# Design review: a minibinder for a Tox-PL-2 domain-containing protein

## The starting design and its site

The starting design was a 65-residue minibinder that laid two helices against a Tox-PL-2 domain-containing protein from Cyanobacteriota. All structures and binding effects here were computed, not measured, and may be mistaken.

Target sequence, possibly one domain of the protein: MIPISIEQIYKLKEIIAKYKNLECVECAQAIQDYLVSQRISGKRLKLYTGSGIGRDSYIYDESVSGDAISINGRHQGIMIIIDGVEMIFDNHHPDGVTRNQWLANLLFYNKLYNGQQFQITEEAF

Starting binder: NRPALKTQKNISDALFEIIARLNKQEKEARNAGDFKRADEIKRKKSVVNLKLLTAFFTMKRILEQ

Predicted structure:
Amino acid sequence: MIPISIEQIYKLKEIIAKYKNLECVECAQAIQDYLVSQRISGKRLKLYTGSGIGRDSYIYDESVSGDAISINGRHQGIMIIIDGVEMIFDNHHPDGVTRNQWLANLLFYNKLYNGQQFQITEEAF
Amino acid sequence: NRPALKTQKNISDALFEIIARLNKQEKEARNAGDFKRADEIKRKKSVVNLKLLTAFFTMKRILEQ
């Protein structure tokens, strides 16, 4: 298992900078492709609110001002372990954010009004 | 705090009704080839999304009290 270097983290930031809002899948794929090419292990995290339509299809990120970061109830990020910490990189976090803070910042209707959590799928690579 | 929670839920519900109407209108405009109107509706949706974000932040703060 090869630990990520400072140079490789800088490259992730450059990759992520190319992606805009509503491009989480494309960004996650690009991060994963780079990490695989560098033989760095990680996980693709796929979040789902439980509905791809209606009010639960809108996801907001508390750390991102402006529009919803998803309108189909789904969002993705790439998790790697850096110095023993689960760090998430997505199209809105080129510097990374801890897994716990990433999940705490992501809001949808039933999370707030009914205490529902994301369904989380993790795919190792 | 329960009256404040109900108020925020009612605001969110009203904003989502507006979003649903704008989504339908945008789809109809794009299907008819009226891209200028579709883009105007998309801009209106951005304003409503900002209000939803604000309502969600307010709700989260109330729940954390």

Binder helix 1 ran along the target's Tyr113, Tyr109, Arg55 and Tyr58. Helix 2 covered target Tyr60, Glu62 and the hydrophobic residues from Leu107 to Tyr113. Each mutant was made from the running best, initially this design, and compared with it.

## The helix 2 face

The first mutant combined L53E/A55F. Binder Leu53 had rested against target Tyr60 and Ser65, while Ala55 only grazed target Tyr113. Benchmarked against the running best, the variant ranked lower for predicted binding and was dropped. It could not be placed reliably on the target. Burying a charge or adding a bulky ring could each have been responsible.

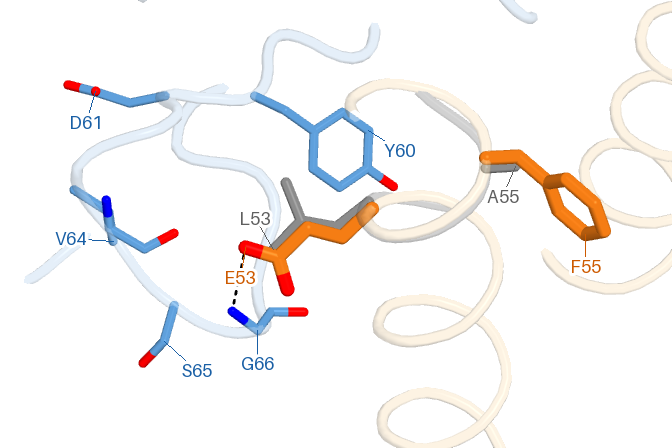
L53E/A55F near Tyr60 and Ser65, with old side chains in gray, new ones in orange and target residues in blue. Throughout, dashed lines are the polar contacts of just the one model drawn; some don't hold up in repeat predictions, and the text doesn't count them.

F56K replaced a binder ring nestled among target Tyr60, Leu107, Phe108, Tyr109, Leu112 and Tyr113. Modelled in complex with the target, the variant was seemingly a weaker binder and was set aside. Its pose was uncertain, but a charged, flexible lysine is probably a poor filling for this hydrophobic pocket.

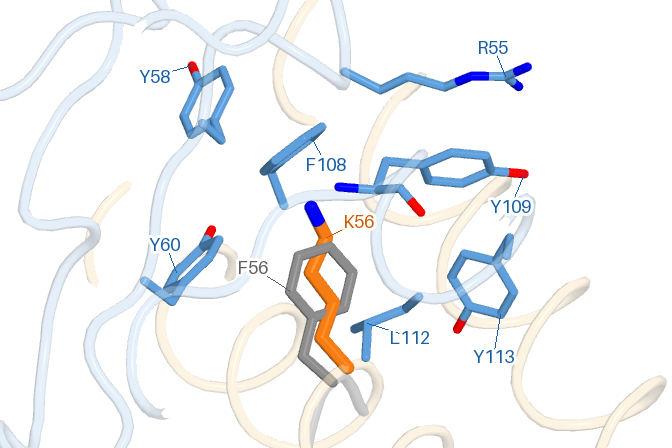
F56K laid onto the earlier design's pose, among target Tyr60, Phe108, Tyr109 and Leu112.

K60E reversed the charge of binder Lys60, which had formed a salt bridge with target Glu62 and a hydrogen bond to the backbone of target Ala104. When introduced, it was predicted to impair binding and was not kept. No dependable pose emerged; repulsion from Glu62 is a plausible cause.

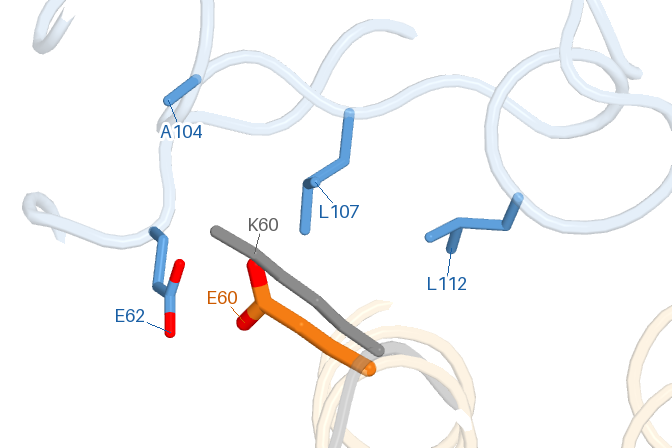
K60E beside target Glu62 and Ala104.

F56M/K60F altered both the binder's pocket ring and its partner for target Glu62. Checked in silico, the pair looked like a downgrade and was discarded. The model gave no trustworthy contacts, and losing either the aromatic fit or the salt bridge might explain the result.

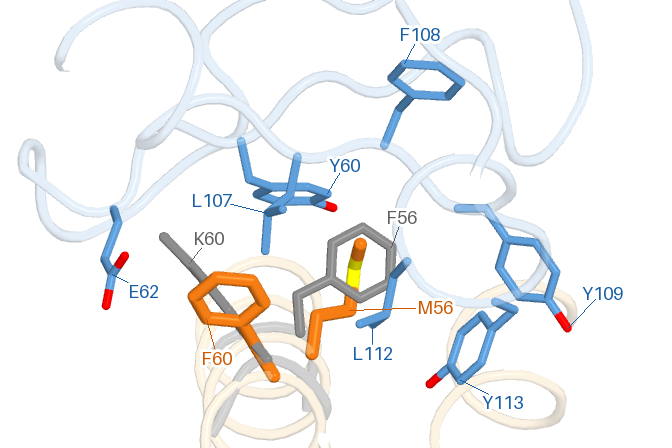
F56M/K60F with target Tyr60, Glu62, Leu107 and Tyr109.

## Around target Arg55, Tyr109 and Tyr113

D13P removed a binder aspartate that paired with target Arg55 and both touched and hydrogen-bonded to target Tyr109. The mutant ranked below the running best for predicted binding, so the starting design stayed. Its placement was unresolved. Proline cannot supply those polar interactions and may also have distorted helix 1.

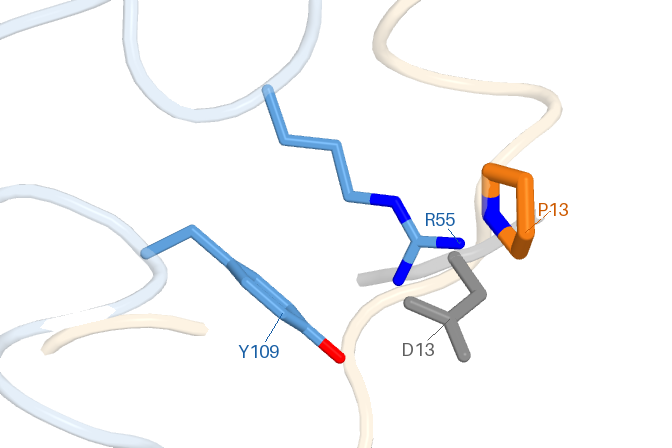
D13P next to target Arg55 and Tyr109.

M59Q changed a binder methionine lying against target Leu112 and Tyr113. In the modelled complex, this was seemingly a far stronger binder, and it became the running best. Gln59 kept the same neighbours, while binder Gln8 and Ser12 gained packing against target Tyr113 and Tyr109, respectively. Methionine may have fitted awkwardly here, keeping helix 1 from settling.

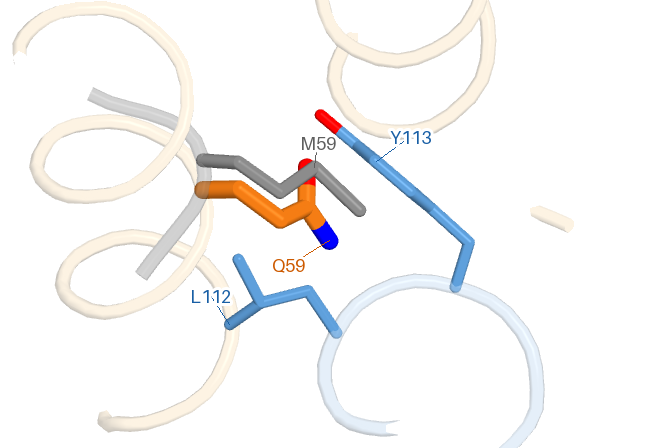
M59Q against target Leu112 and Tyr113.

## Along target Tyr58, Tyr60 and Glu62

I19M exchanged the binder isoleucine touching target Tyr58. The change was predicted to improve binding and was carried forward. Met19 still met Tyr58; elsewhere, binder Asn49 gained packing and a hydrogen bond with target Asp67, and binder Phe57 lost touch with target Leu107. A flexible, unbranched side chain perhaps allowed the binder to shift favorably.

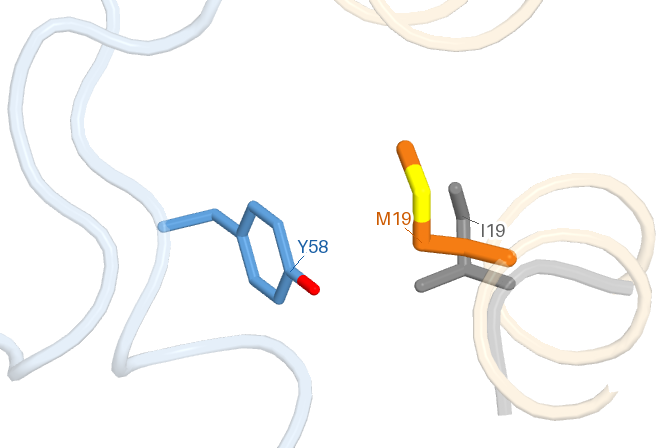
I19M beside target Tyr58.

F57V shrank a binder residue that now leaned only on target Glu62. In silico it looked like an upgrade, and it joined the running best. Val57 retained that contact, and binder Leu5 reached target Tyr113. Binder Lys60 lost its packing against Glu62 but kept the salt bridge. A large ring was probably more than this spot beside a carboxylate could use.

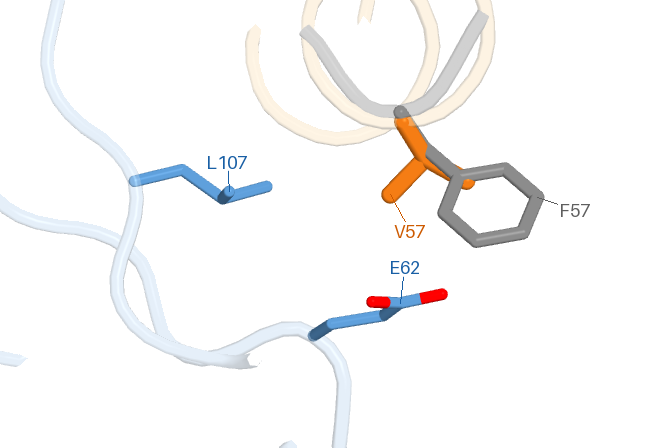
F57V with target Glu62 and Leu107.

L52I swapped the binder leucine against target Tyr60 for its isomer. The variant ranked about equally for predicted binding, so Leu52 stayed. Isoleucine touched the same ring, suggesting that either aliphatic shape serves.

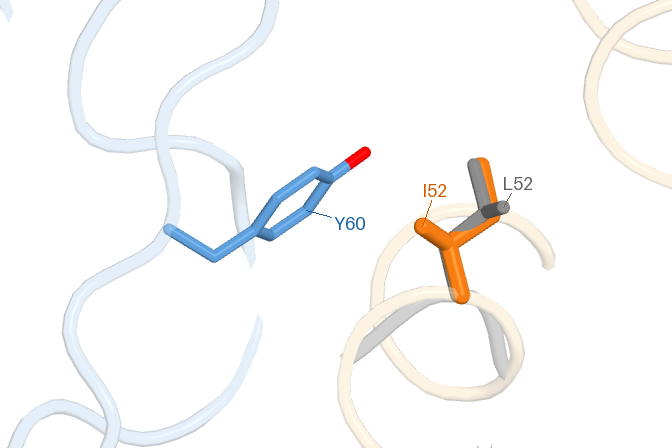
L52I against target Tyr60.

## The pocket and its Tyr113 edge

Q8I/F56V changed binder Gln8, which touched target Tyr113 and made a backbone hydrogen bond to it, together with the pocket residue Phe56. Modelled with the target, the mutant appeared a far weaker binder and was rejected. It had no reliable pose. Valine probably underfilled the pocket, although its effect was not separated from that of Q8I.

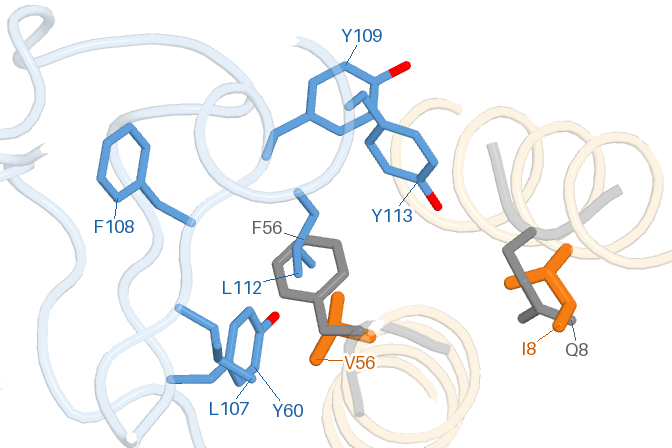
Q8I/F56V with target Tyr60, Phe108, Tyr109 and Tyr113.

N1M/Q59A replaced binder Asn1, which had no steady target contact, and Gln59, which lay against target Leu112 and Tyr113. Together the changes were predicted to improve binding, and both were kept. Met1 reached Tyr113, and Ala59 held both neighbours despite its size. The gain could reflect extra cover for the tyrosine, less crowding at position 59, or both.

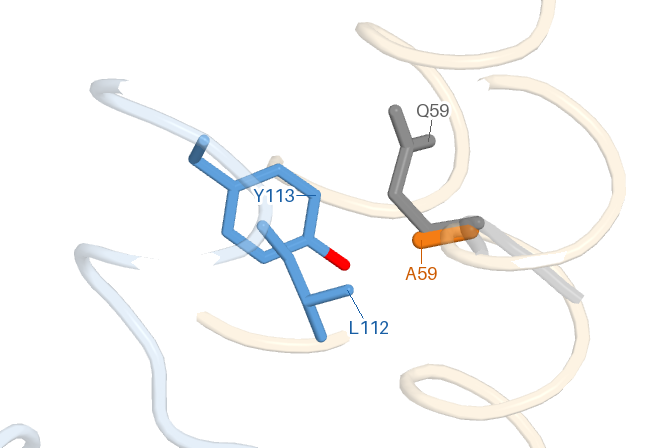
Q59A beside target Leu112 and Tyr113.

K9M altered a binder lysine that lay across target Tyr109 and Tyr113 and hydrogen-bonded to the former. Computationally it looked like a wash and was not adopted. Methionine kept the packing without the hydrogen bond, so the lysine's hydrocarbon stretch may matter more than its amine.

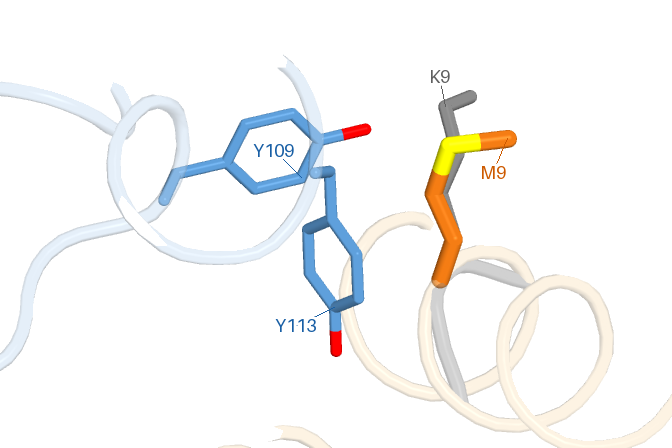
K9M across target Tyr109 and Tyr113.

## Toward the target's Asp67 loop

K45G removed a binder side chain with no persistent target contact. Against the running best, predicted binding was about level, and Lys45 remained. Glycine made no steady contact either, and any cost to helix stability did not show in the ranking.

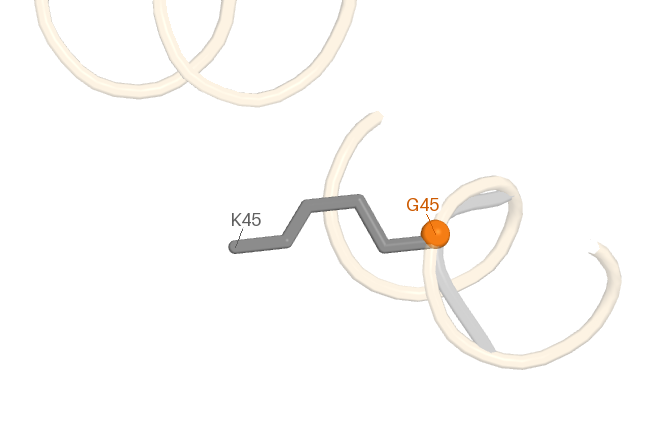
K45G, with no target residue close enough to be drawn.

N49H replaced binder Asn49, which touched and hydrogen-bonded to target Tyr60 and Asp67. The modelled variant seemed no different as a binder and was left behind. Histidine added contacts with target Tyr58 and Ala68 but lost the hydrogen bond to Asp67, possibly an even trade.

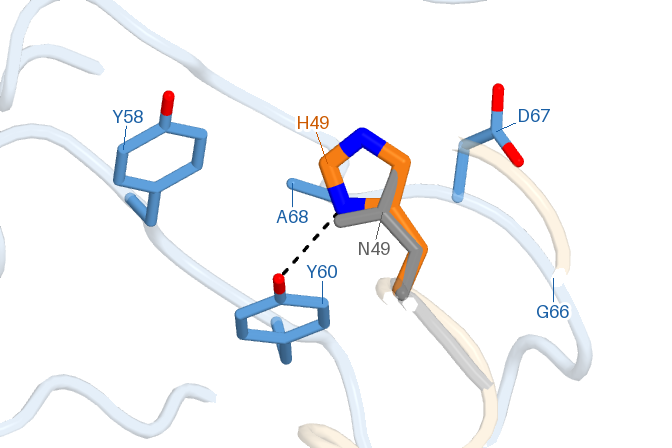
N49H among target Tyr58, Tyr60, Asp67 and Ala68.

## The tyrosine surface and its margins

K9F put a ring in place of the binder lysine spanning target Tyr109 and Tyr113. It had essentially no predicted effect on binding, and Lys9 stayed. Phe9 touched both tyrosines without the hydrogen bond, while binder Ser12 lost packing against Tyr109 and binder Phe56 against Tyr113. The ring may simply have displaced its neighbours' contacts.

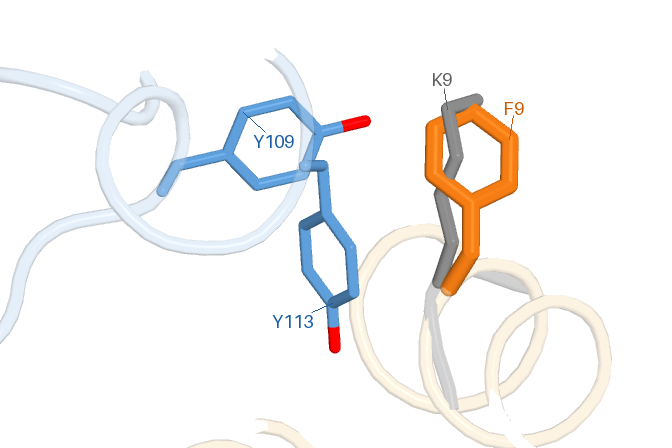
K9F against target Tyr109 and Tyr113.

N49Y/F56I changed the binder asparagine linking target Tyr60 and Asp67, along with the pocket phenylalanine. Checked in silico, it looked like a large downgrade and was dropped. Binder Tyr49 touched target Tyr58 and Asp67 but made neither of the old hydrogen bonds. Ile56 no longer reached target Phe108, Tyr109 or Tyr113. Binder Lys60 gained packing, but Gln8, Ser12 and Met19 on helix 1 lost some. An underfilled pocket would fit the other Phe56 mutants, though N49Y may share the blame.

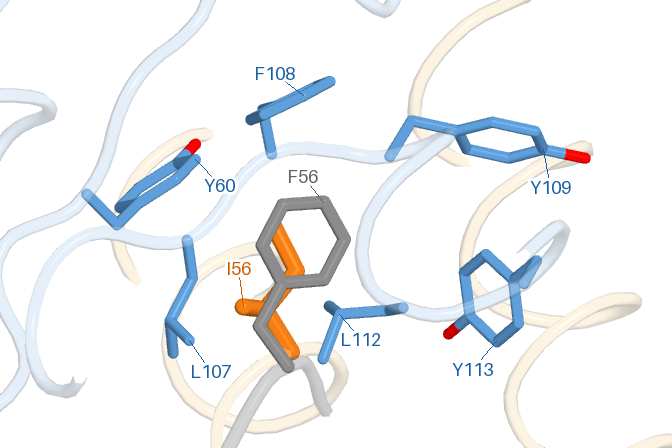
F56I among target Tyr60, Leu107, Phe108, Tyr109, Leu112 and Tyr113.

L50Y enlarged a binder leucine that only brushed target Ser65 and Gly66. The mutant ranked about level for predicted binding and was not retained. The tyrosine merely skimmed Gly66, probably too peripheral to contribute.

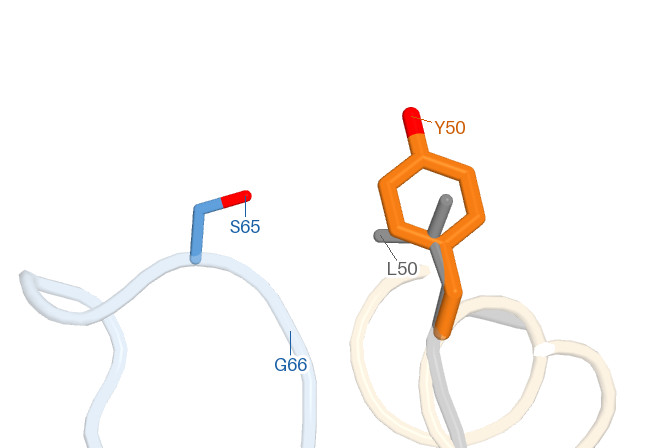
L50Y near target Ser65 and Gly66.

L5F changed the binder leucine resting on target Tyr113. In the modelled complex it seemed neither stronger nor weaker, so Leu5 stayed. Phe5 met the same tyrosine, but binder Gln8 lost its packing there and Ala59 lost target Leu112. The added bulk apparently rearranged this edge without benefit.

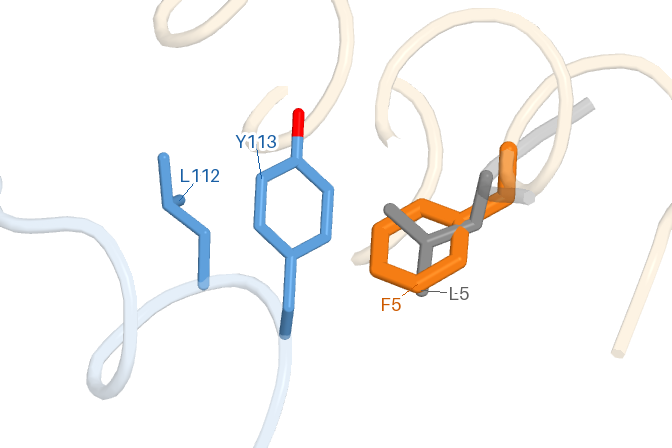
L5F beside target Leu112 and Tyr113.

## The whole interface

The best design overall carried N1M/I19M/F57V/M59A. It ranked far above the start for predicted binding, and its interface was modelled with confidence.

Final binder: MRPALKTQKNISDALFEIMARLNKQEKEARNAGDFKRADEIKRKKSVVNLKLLTAFVTAKRILEQ

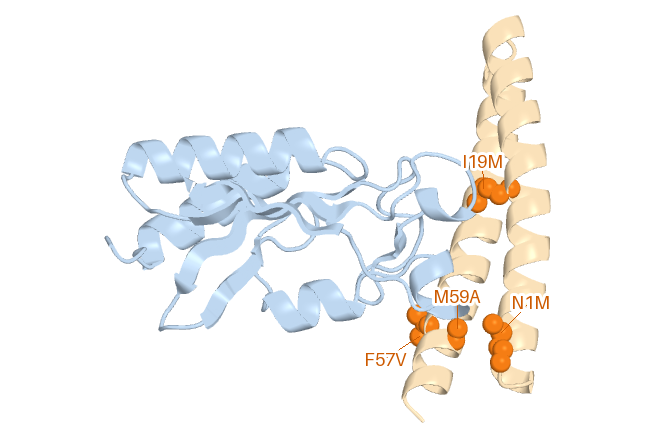
The final complex, with the target in pale blue, the binder in pale orange and side chains that differ from the start as orange spheres.

The predictions favor a binder anchored by Phe56 in the target pocket lined by Tyr60, Leu107, Phe108, Tyr109, Leu112 and Tyr113. Every mutant lacking that ring fared worse, although only F56K changed it alone. They also favor complementary charges on either side, with binder Lys60 facing target Glu62 and binder Asp13 facing target Arg55. The case for Asp13 rests only on its contacts and a proline substitution.

Around that core, the models prefer flexible methionine at binder position 19 and compact valine at 57. At 59, glutamine beat methionine, and alanine paired with Met1 did better again. Nonpolar contact appears sufficient at positions 5, 9 and 52, and position 49 accepts a hydrogen-bonding asparagine or histidine. Added rings at 5, 9 and 50 offered no predicted gain. The predictions argue against a charged or smaller residue at 56, an acid at 60, proline at 13, and the combination of an acid at 53 with a bulky ring at 55.